# A nanobody against a copper ion binding protein

The target is a copper ion binding protein from Cohaesibacter, possibly just one domain of it.

Target sequence: MSNELEPMAKISHWEAKPVRKIMTESLNGTYQLQGMSCGNCARHAEKVAQHIKGVSHASVDLSNNTISISFEHPTEESLLVEAFDKIGYSAVTQSTELSIAGMKCNGCESTVEKALKATPGVLSAKVSLAEEAAFIEFWQGRTDPEQLATKITELGFTAHVV

Starting nanobody: QVQLQESGGGLVQAGGSLRLSCAASGGRYSIFAMAWFRQAPGKAREFAAGIRWASGKTDYEDSVKGRFTISRDNAKNTMYLQMNSLKPEDTAVYYCAAKRTPSFIGFSDLLSYGYWGKGTQVTVSS

Computed backbone of the complex, before any changes:
């Protein structure tokens, strides 16, 4: 039995948001990260983050167990999760399920799924037309279920946190 | 990486009750769904009850519906099965199972679950 984690690394960001808005939202993010117990751990996490292409600055707040990361360009957050995992630090992730009304076809399903996957903080998303629902895994601190529901509403659908 | 540990099994008289627990540990990623499967002597492992982790949506095999109640405590990463009005035919090894990959095809597909506990014996005597 394999204990390896396989990130779901299919990235499609060609149409999710205006480039200017994505760059603004991607410039800074704050993320919940566990496993750091001291200043040396904090510096190690900062160095690991800074080695990821697209990261210009990283700063740990030990009292809140967060790392704040500045980006030069959009960066796959799963790369950060994987890098921290390798050194013993855990991204604090959570799942949520949203109910979605107004999806009428598979095209709507795909549109919502792509928009969620392109949202900063979202690590994975699956949308089901038949279930009228989305299941989303996200990195705490960067986004939350209500923000994700708002993204779907901005696309013209009705969404609620279940 | 995700480890599942069942507890609460044992011997009980027909008509009695047991509460099974399954604690999930070791995983950093969210669980999509968990379920209880059971395997009676000489029979295939079969679905008993399932729960979608975030929403709490549940489903039950027909023969346990109304007698068994599945629940979870998100804070403790623990799933429970309250088994009431137990019958001798409920005698089985009960397995906790989890899947982390979203799947909306229902709870009963054994192959969709990537993580399994070692099982706990439930014996219901006449």
């Amino acid at each position: 039995m394999s204990n390896e984690l396989e990130p779901m690394a299919k990235i499609s960001h060609w149409e999710a948001k205006p480039v200017r808005k994505i760059m603004t939202e991607s410039l800074n993010g704050t993320y919940q990260l566990q496993g750091m117990s001291c200043g040396n751990c904090a510096r190690h996490a900062e160095k690991v983050a800074q080695h990821i292409k697209g990261v210009s600055h990283a700063s740990v707040d030990l009292s809140n167990n967060t790392i704040s990361i500045s980006f030069e360009h959009p960066t796959e957050e799963s790369l950060l999760v994987e890098a921290f995992d390798k050194i013993g630090y855990s991204a604090v992730t959570q799942s949520t399920e949203l109910s979605i009304a107004g999806m009428k076809c598979n095209g709507c399903e795909s549109t919502v799924e792509k928009a969620l996957k392109a949202t900063p903080g979202v690590l994975s998303a699956k949308v089901s037309l038949a279930e009228e629902a989305a299941f989303i895994e996200f990195w705490q601190g960067r986004t939350d279920p209500e923000q994700l529901a708002t993204k779907i509403t901005e696309l013209g659908f009705t969404a609620h946190v279940v | 990486q995700v480890q599942l540990q069942e507890s609460g099994g044992g011997l009980v008289q027909a008509g009695g009750s047991l509460r099974l627990s399954c604690a999930a540990s070791g995983g950093r990623y969210s669980i999509f769904a968990m379920a209880w499967f059971r395997q009676a002597p000489g029979k295939a492992r079969e679905f008993a009850a399932g729960i979608r982790w975030a929403s709490g949506k549940t489903d039950y095999e027909d023969s346990v519906k109304g007698r068994f109640t599945i629940s979870r405590d998100n804070a403790k990463n623990t799933m429970y099965l309250q088994m009431n009005s137990l019958k001798p035919e409920d005698t089985a090894v009960y397995y906790c199972a989890a899947k982390r990959t979203p799947s909306f095809i229902g709870f009963s597909d054994l192959l969709s679950y990537g993580y399994w506990g070692k099982g706990t014996q439930v014996t219901v005597s006449s």

The site lies mostly on target strands, around residues 93–97, 123–128 and 135–137, with neighbouring loops. Numbering runs sequentially along each chain, not by an antibody scheme. All structures and outcomes here are computed predictions, with no binding measurements behind them. Each candidate is built on and compared with the baseline, the best design so far.

## CDR1 and CDR3

The first candidate is A33L/S112E, in CDR1 and CDR3. The starting design has no reliable placement, so neither old residue has a known partner. Predicted binding is much stronger, and this becomes the baseline. Neither Leu33 nor Glu112 holds a target contact, so the contacts leave the gain unexplained.

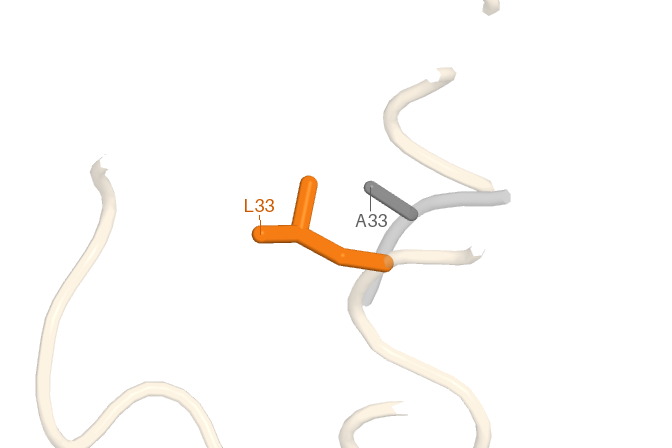
A33L, with the old side chain gray and the new one orange; target residues, blue in close-ups, are too distant to appear. Only one of the repeated predictions is pictured each time, with dashes for its possible hydrogen bonds; the description keeps to bonds found in a majority of the models.

T101S/I105G changes CDR3, where Thr101 grazes target Ser124 and Glu137, and Ile105 rests against target Phe135. It ranks about level, and the baseline stays. Neither new residue keeps a steady contact, but binder Phe32 gains packing with target Ser95 and Ile136, perhaps compensating.

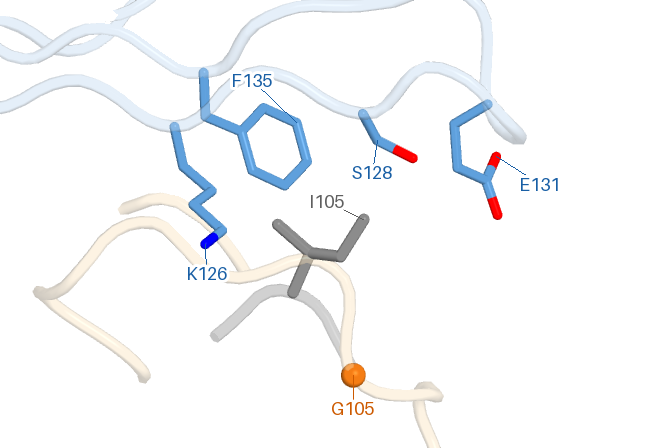
I105G beside target Lys126, Ser128, Glu131 and Phe135.

K99G/I105G removes the same Ile105 side chain along with that of Lys99, which has no lasting target partner. This is a far poorer predicted binder, with no dependable pose. Two glycines may leave CDR3 too flexible.

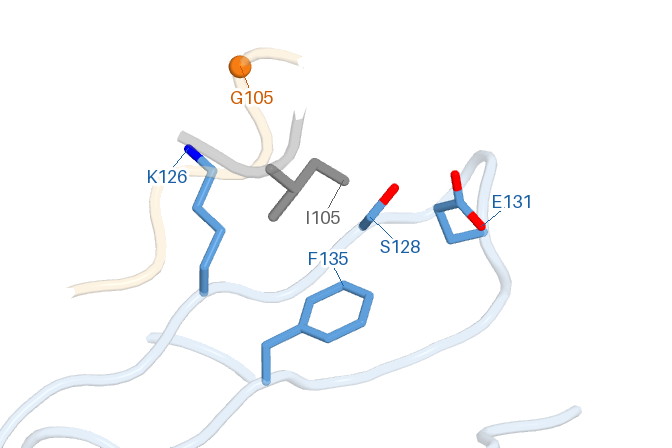
I105G overlaid on the earlier pose, near target Lys126, Glu131 and Phe135.

## CDR2 and the acidic patch

R52K/S55R alters CDR2. Arg52 forms salt bridges with target Glu97 and Glu131 and lies against target Phe135, while Ser55 hydrogen-bonds to that same Glu97. The candidate underperforms badly in silico and cannot be placed reliably. Extra positive charge is apparently not enough here; side-chain shape probably matters too.

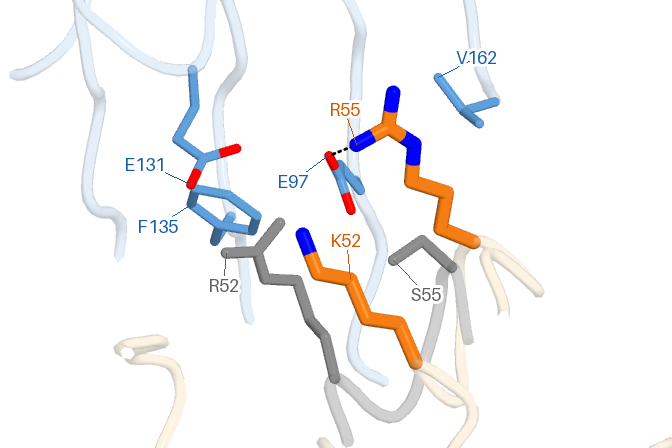
R52K/S55R near target Glu97, Glu131 and Phe135.

## The loops around target Phe135

S108R replaces a CDR3 serine that has no consistent target contact. It ranks better and becomes the baseline. Arg108 finds no steady partner either, so any benefit is presumably indirect.

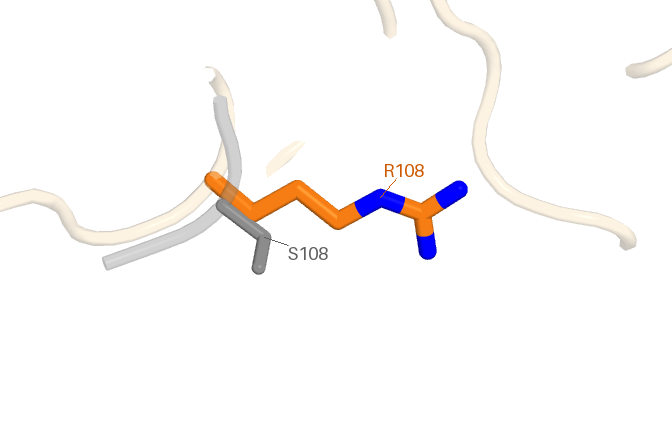
S108R, with no target residue close enough to draw.

In R28D/P102I, CDR1 Arg28 starts in a salt bridge with target Glu137, and CDR3 Pro102 sits against target Phe135. Predicted binding is much weaker, and the pose becomes uncertain. Aspartate could repel the glutamate, and losing proline could loosen the loop; the two effects cannot be separated.

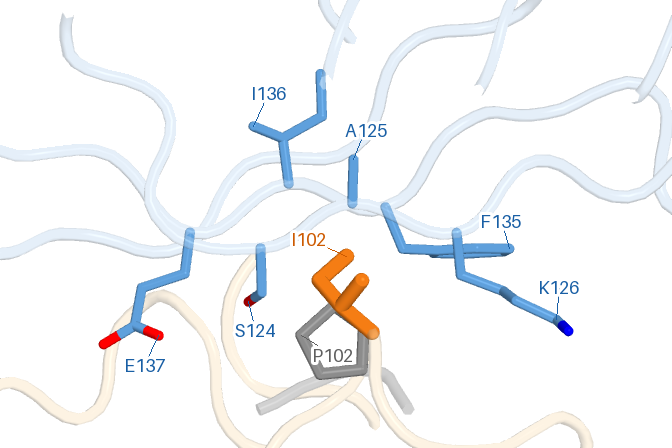
P102I overlaid on the earlier pose, near target Ser124, Phe135 and Ile136.

I105G now comes alone, with Ile105 nestled against target Lys126, Glu131 and Phe135. The candidate ranks worse. Gly105 holds no contact, and the salt bridge from binder Lys57 to target Glu131 disappears. Isoleucine probably supplies useful nonpolar packing.

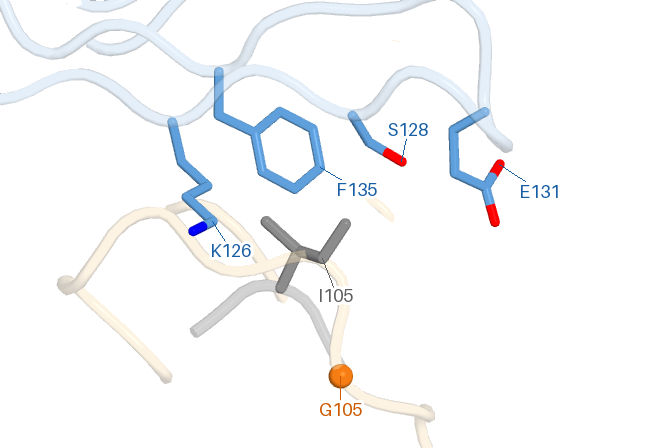
I105G facing target Lys126, Glu131 and Phe135.

S30L/P102E replaces Pro102 and also CDR1 Ser30, which lies along target Thr93 and Gln94 and hydrogen-bonds to target Ser95. The result is a much poorer predicted binder without a settled pose. Leucine cannot make serine's side-chain hydrogen bond, and glutamate may suit the aromatic surface poorly.

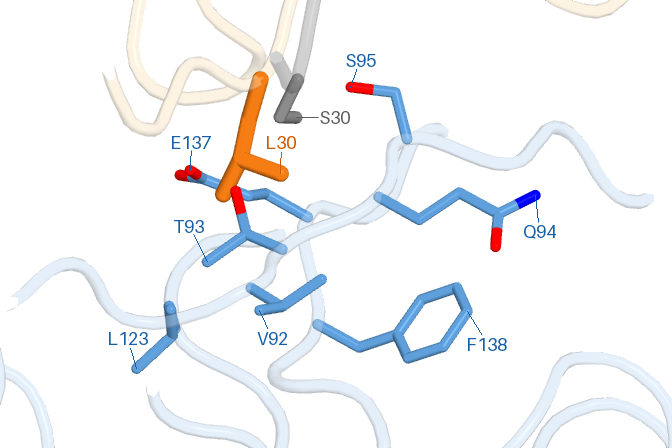
S30L overlaid on the earlier pose, near target Thr93, Gln94 and Ser95.

F32G/P102N exchanges Phe32 and Pro102, both of which lean on target Phe135. It ranks far worse, and no trustworthy placement emerges. Stripping two nonpolar rings from this patch is a plausible cause, though their shares are unknown.

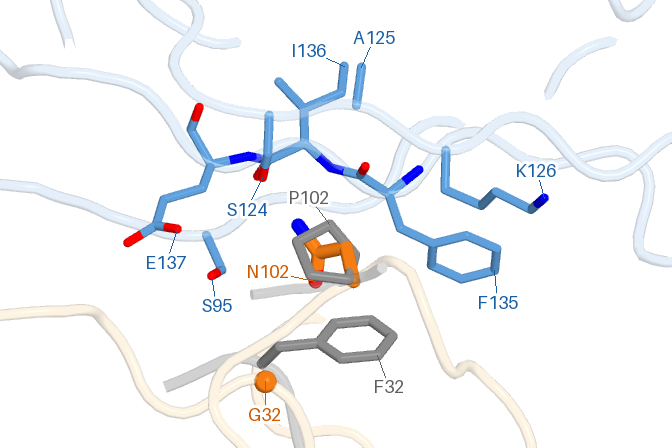
F32G/P102N around target Ser95, Phe135 and Ile136.

## Where CDR2 and CDR3 meet the strands

R52I singles out the arginine that links target Glu97, Glu131 and Phe135. Predicted binding is far weaker, with no clear pose. Isoleucine is nonpolar and short, so it presumably cannot replace a long, flat-tipped cation that reaches both acids.

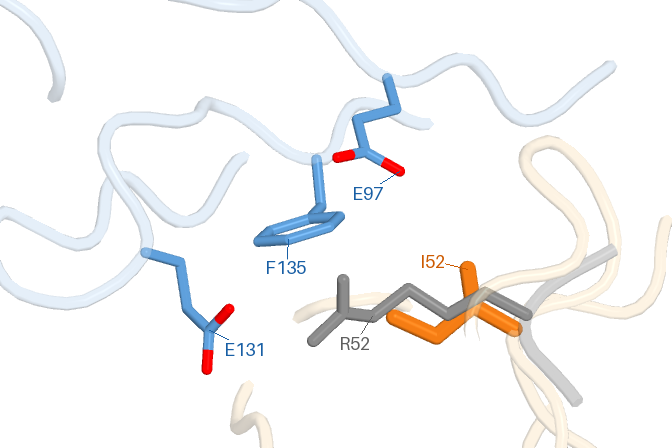
R52I near target Glu97, Glu131 and Phe135.

A54L/S103R enlarges Ala54, which sits against target Thr96, and Ser103, which just brushes target Lys126. The candidate underperforms heavily in silico. Both new residues keep those contacts, but binder Arg52 loses its bridge to target Glu97, and binder Ile31 its backbone hydrogen bond to target Ser95. The added bulk may nudge the loops out of register.

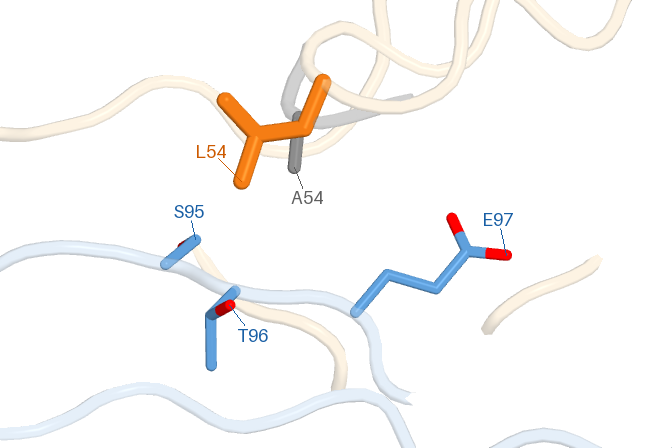
A54L beside target Ser95, Thr96 and Glu97.

R52Y/P102T again replaces the bridging Arg52 and Pro102, its fellow contact on target Phe135. It ranks far worse and has no reliable placement. Tyrosine offers a flat ring but no charge, consistent with position 52 needing both arginine's shape and its charge, although Thr102 may contribute.

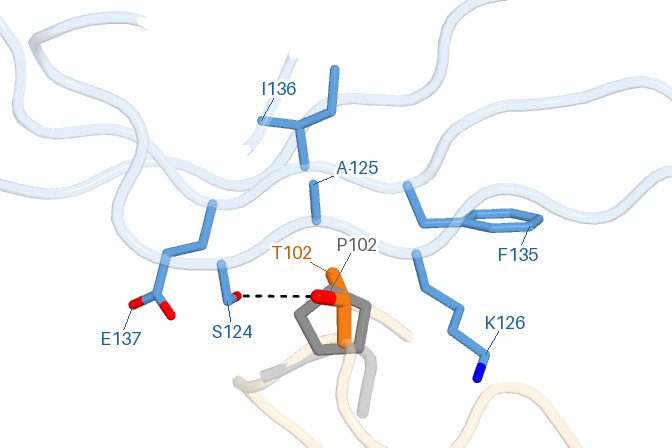
P102T near target Ser124, Phe135 and Ile136.

## CDR3 and target Glu137

T101S/Y113D pairs replacements at Thr101, only lightly in contact with target Ser124 and Glu137, and Tyr113, which has no stable target partner. It outperforms the baseline in silico and takes its place. Ser101 hydrogen-bonds to target Glu137, binder Pro102 gains packing with target Ser124 and Ile136, and Asp113 makes no steady contact. The smaller serine may let the loop sit closer, but it formed no such bond in T101S/I105G, and neither replacement is tested alone.

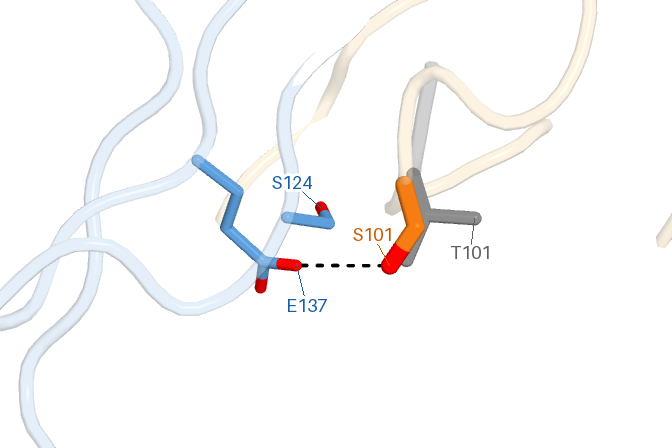
T101S beside target Ser124 and Glu137.

S101I replaces the serine now hydrogen-bonded to target Glu137. Predicted binding is much weaker. Ile101 only skims target Ser124 and Glu137, suggesting that a small hydroxyl-bearing residue suits this polar spot better than a bulky hydrocarbon.

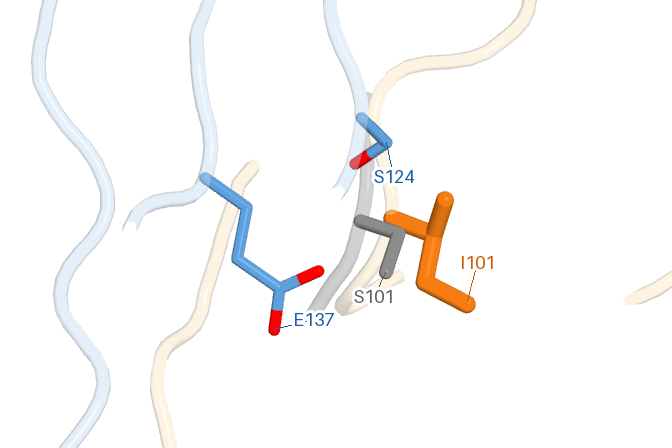
S101I beside target Ser124 and Glu137.

## The edge near target Glu131

I105M revisits the isoleucine resting on target Phe135. This is a poorer predicted binder. Met105 still reaches that ring, but binder Ser101 loses its bond to target Glu137, and binder Pro102 its packing with target Ile136. Taken with the glycine result, this suggests that isoleucine's branched shape helps seat CDR3.

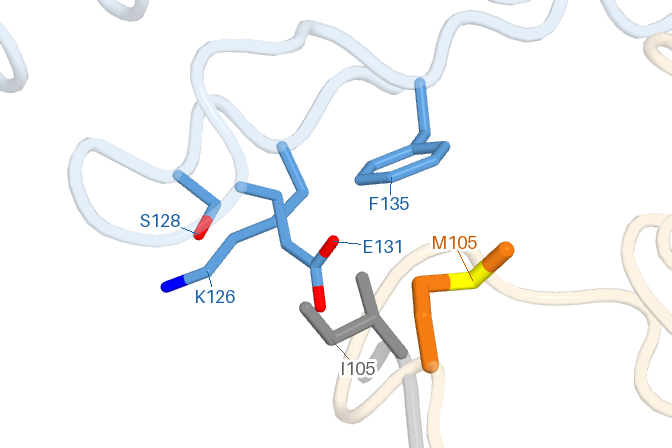
I105M near target Lys126, Glu131 and Phe135.

K57T changes the CDR2 lysine that forms a salt bridge with target Glu131. The candidate ranks worse. Thr57 keeps no contact, probably being too short and uncharged, and the bond from binder Ser101 to target Glu137 also goes.

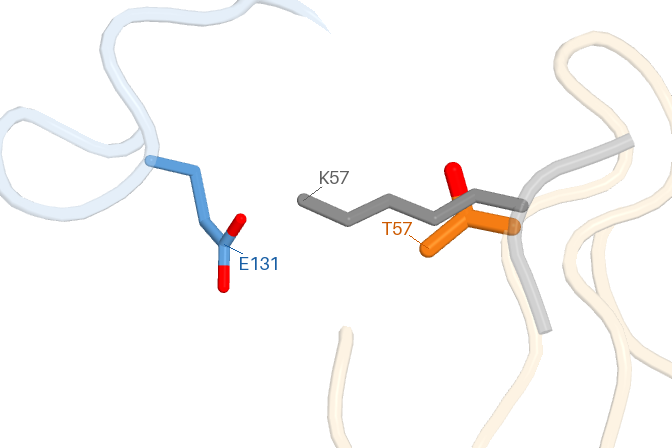
K57T near target Glu131.

## The interface as a whole

The best design carries A33L/T101S/S108R/S112E/Y113D. It ranks far better than the start, though its predicted interface is only moderately confident.

Final nanobody: QVQLQESGGGLVQAGGSLRLSCAASGGRYSIFLMAWFRQAPGKAREFAAGIRWASGKTDYEDSVKGRFTISRDNAKNTMYLQMNSLKPEDTAVYYCAAKRSPSFIGFRDLLEDGYWGKGTQVTVSS

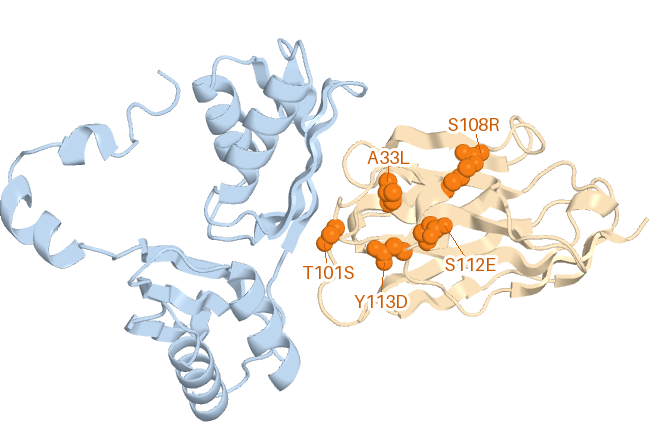
The final complex, with the target pale blue, the binder pale orange and side chains that differ from the start as orange spheres.

The predictions favor a nonpolar centre flanked by charge pairs. Binder Phe32, Pro102 and Ile105 cover target Phe135, with isoleucine preferred over glycine or methionine at 105. Binder Arg52 spans target Glu97 and Glu131, supported by Ser55 and Lys57 in the same loop. Target Glu137 pairs with binder Arg28 and a small hydrogen-bond donor, Ser101, while the small binder residues Ser30 and Ala54 lie along target residues 93–96.

The clearest things to avoid are losing arginine at binder position 52, losing the long cation at 57, and placing a bulky nonpolar residue at 101. Changes at binder positions 28, 30, 32, 54, 55, 99, 102 and 103 also look risky, but they were tried only in pairs. Every improvement includes a replacement with no steady target contact, so the predictions also favor exploring such positions while preserving the contacts above.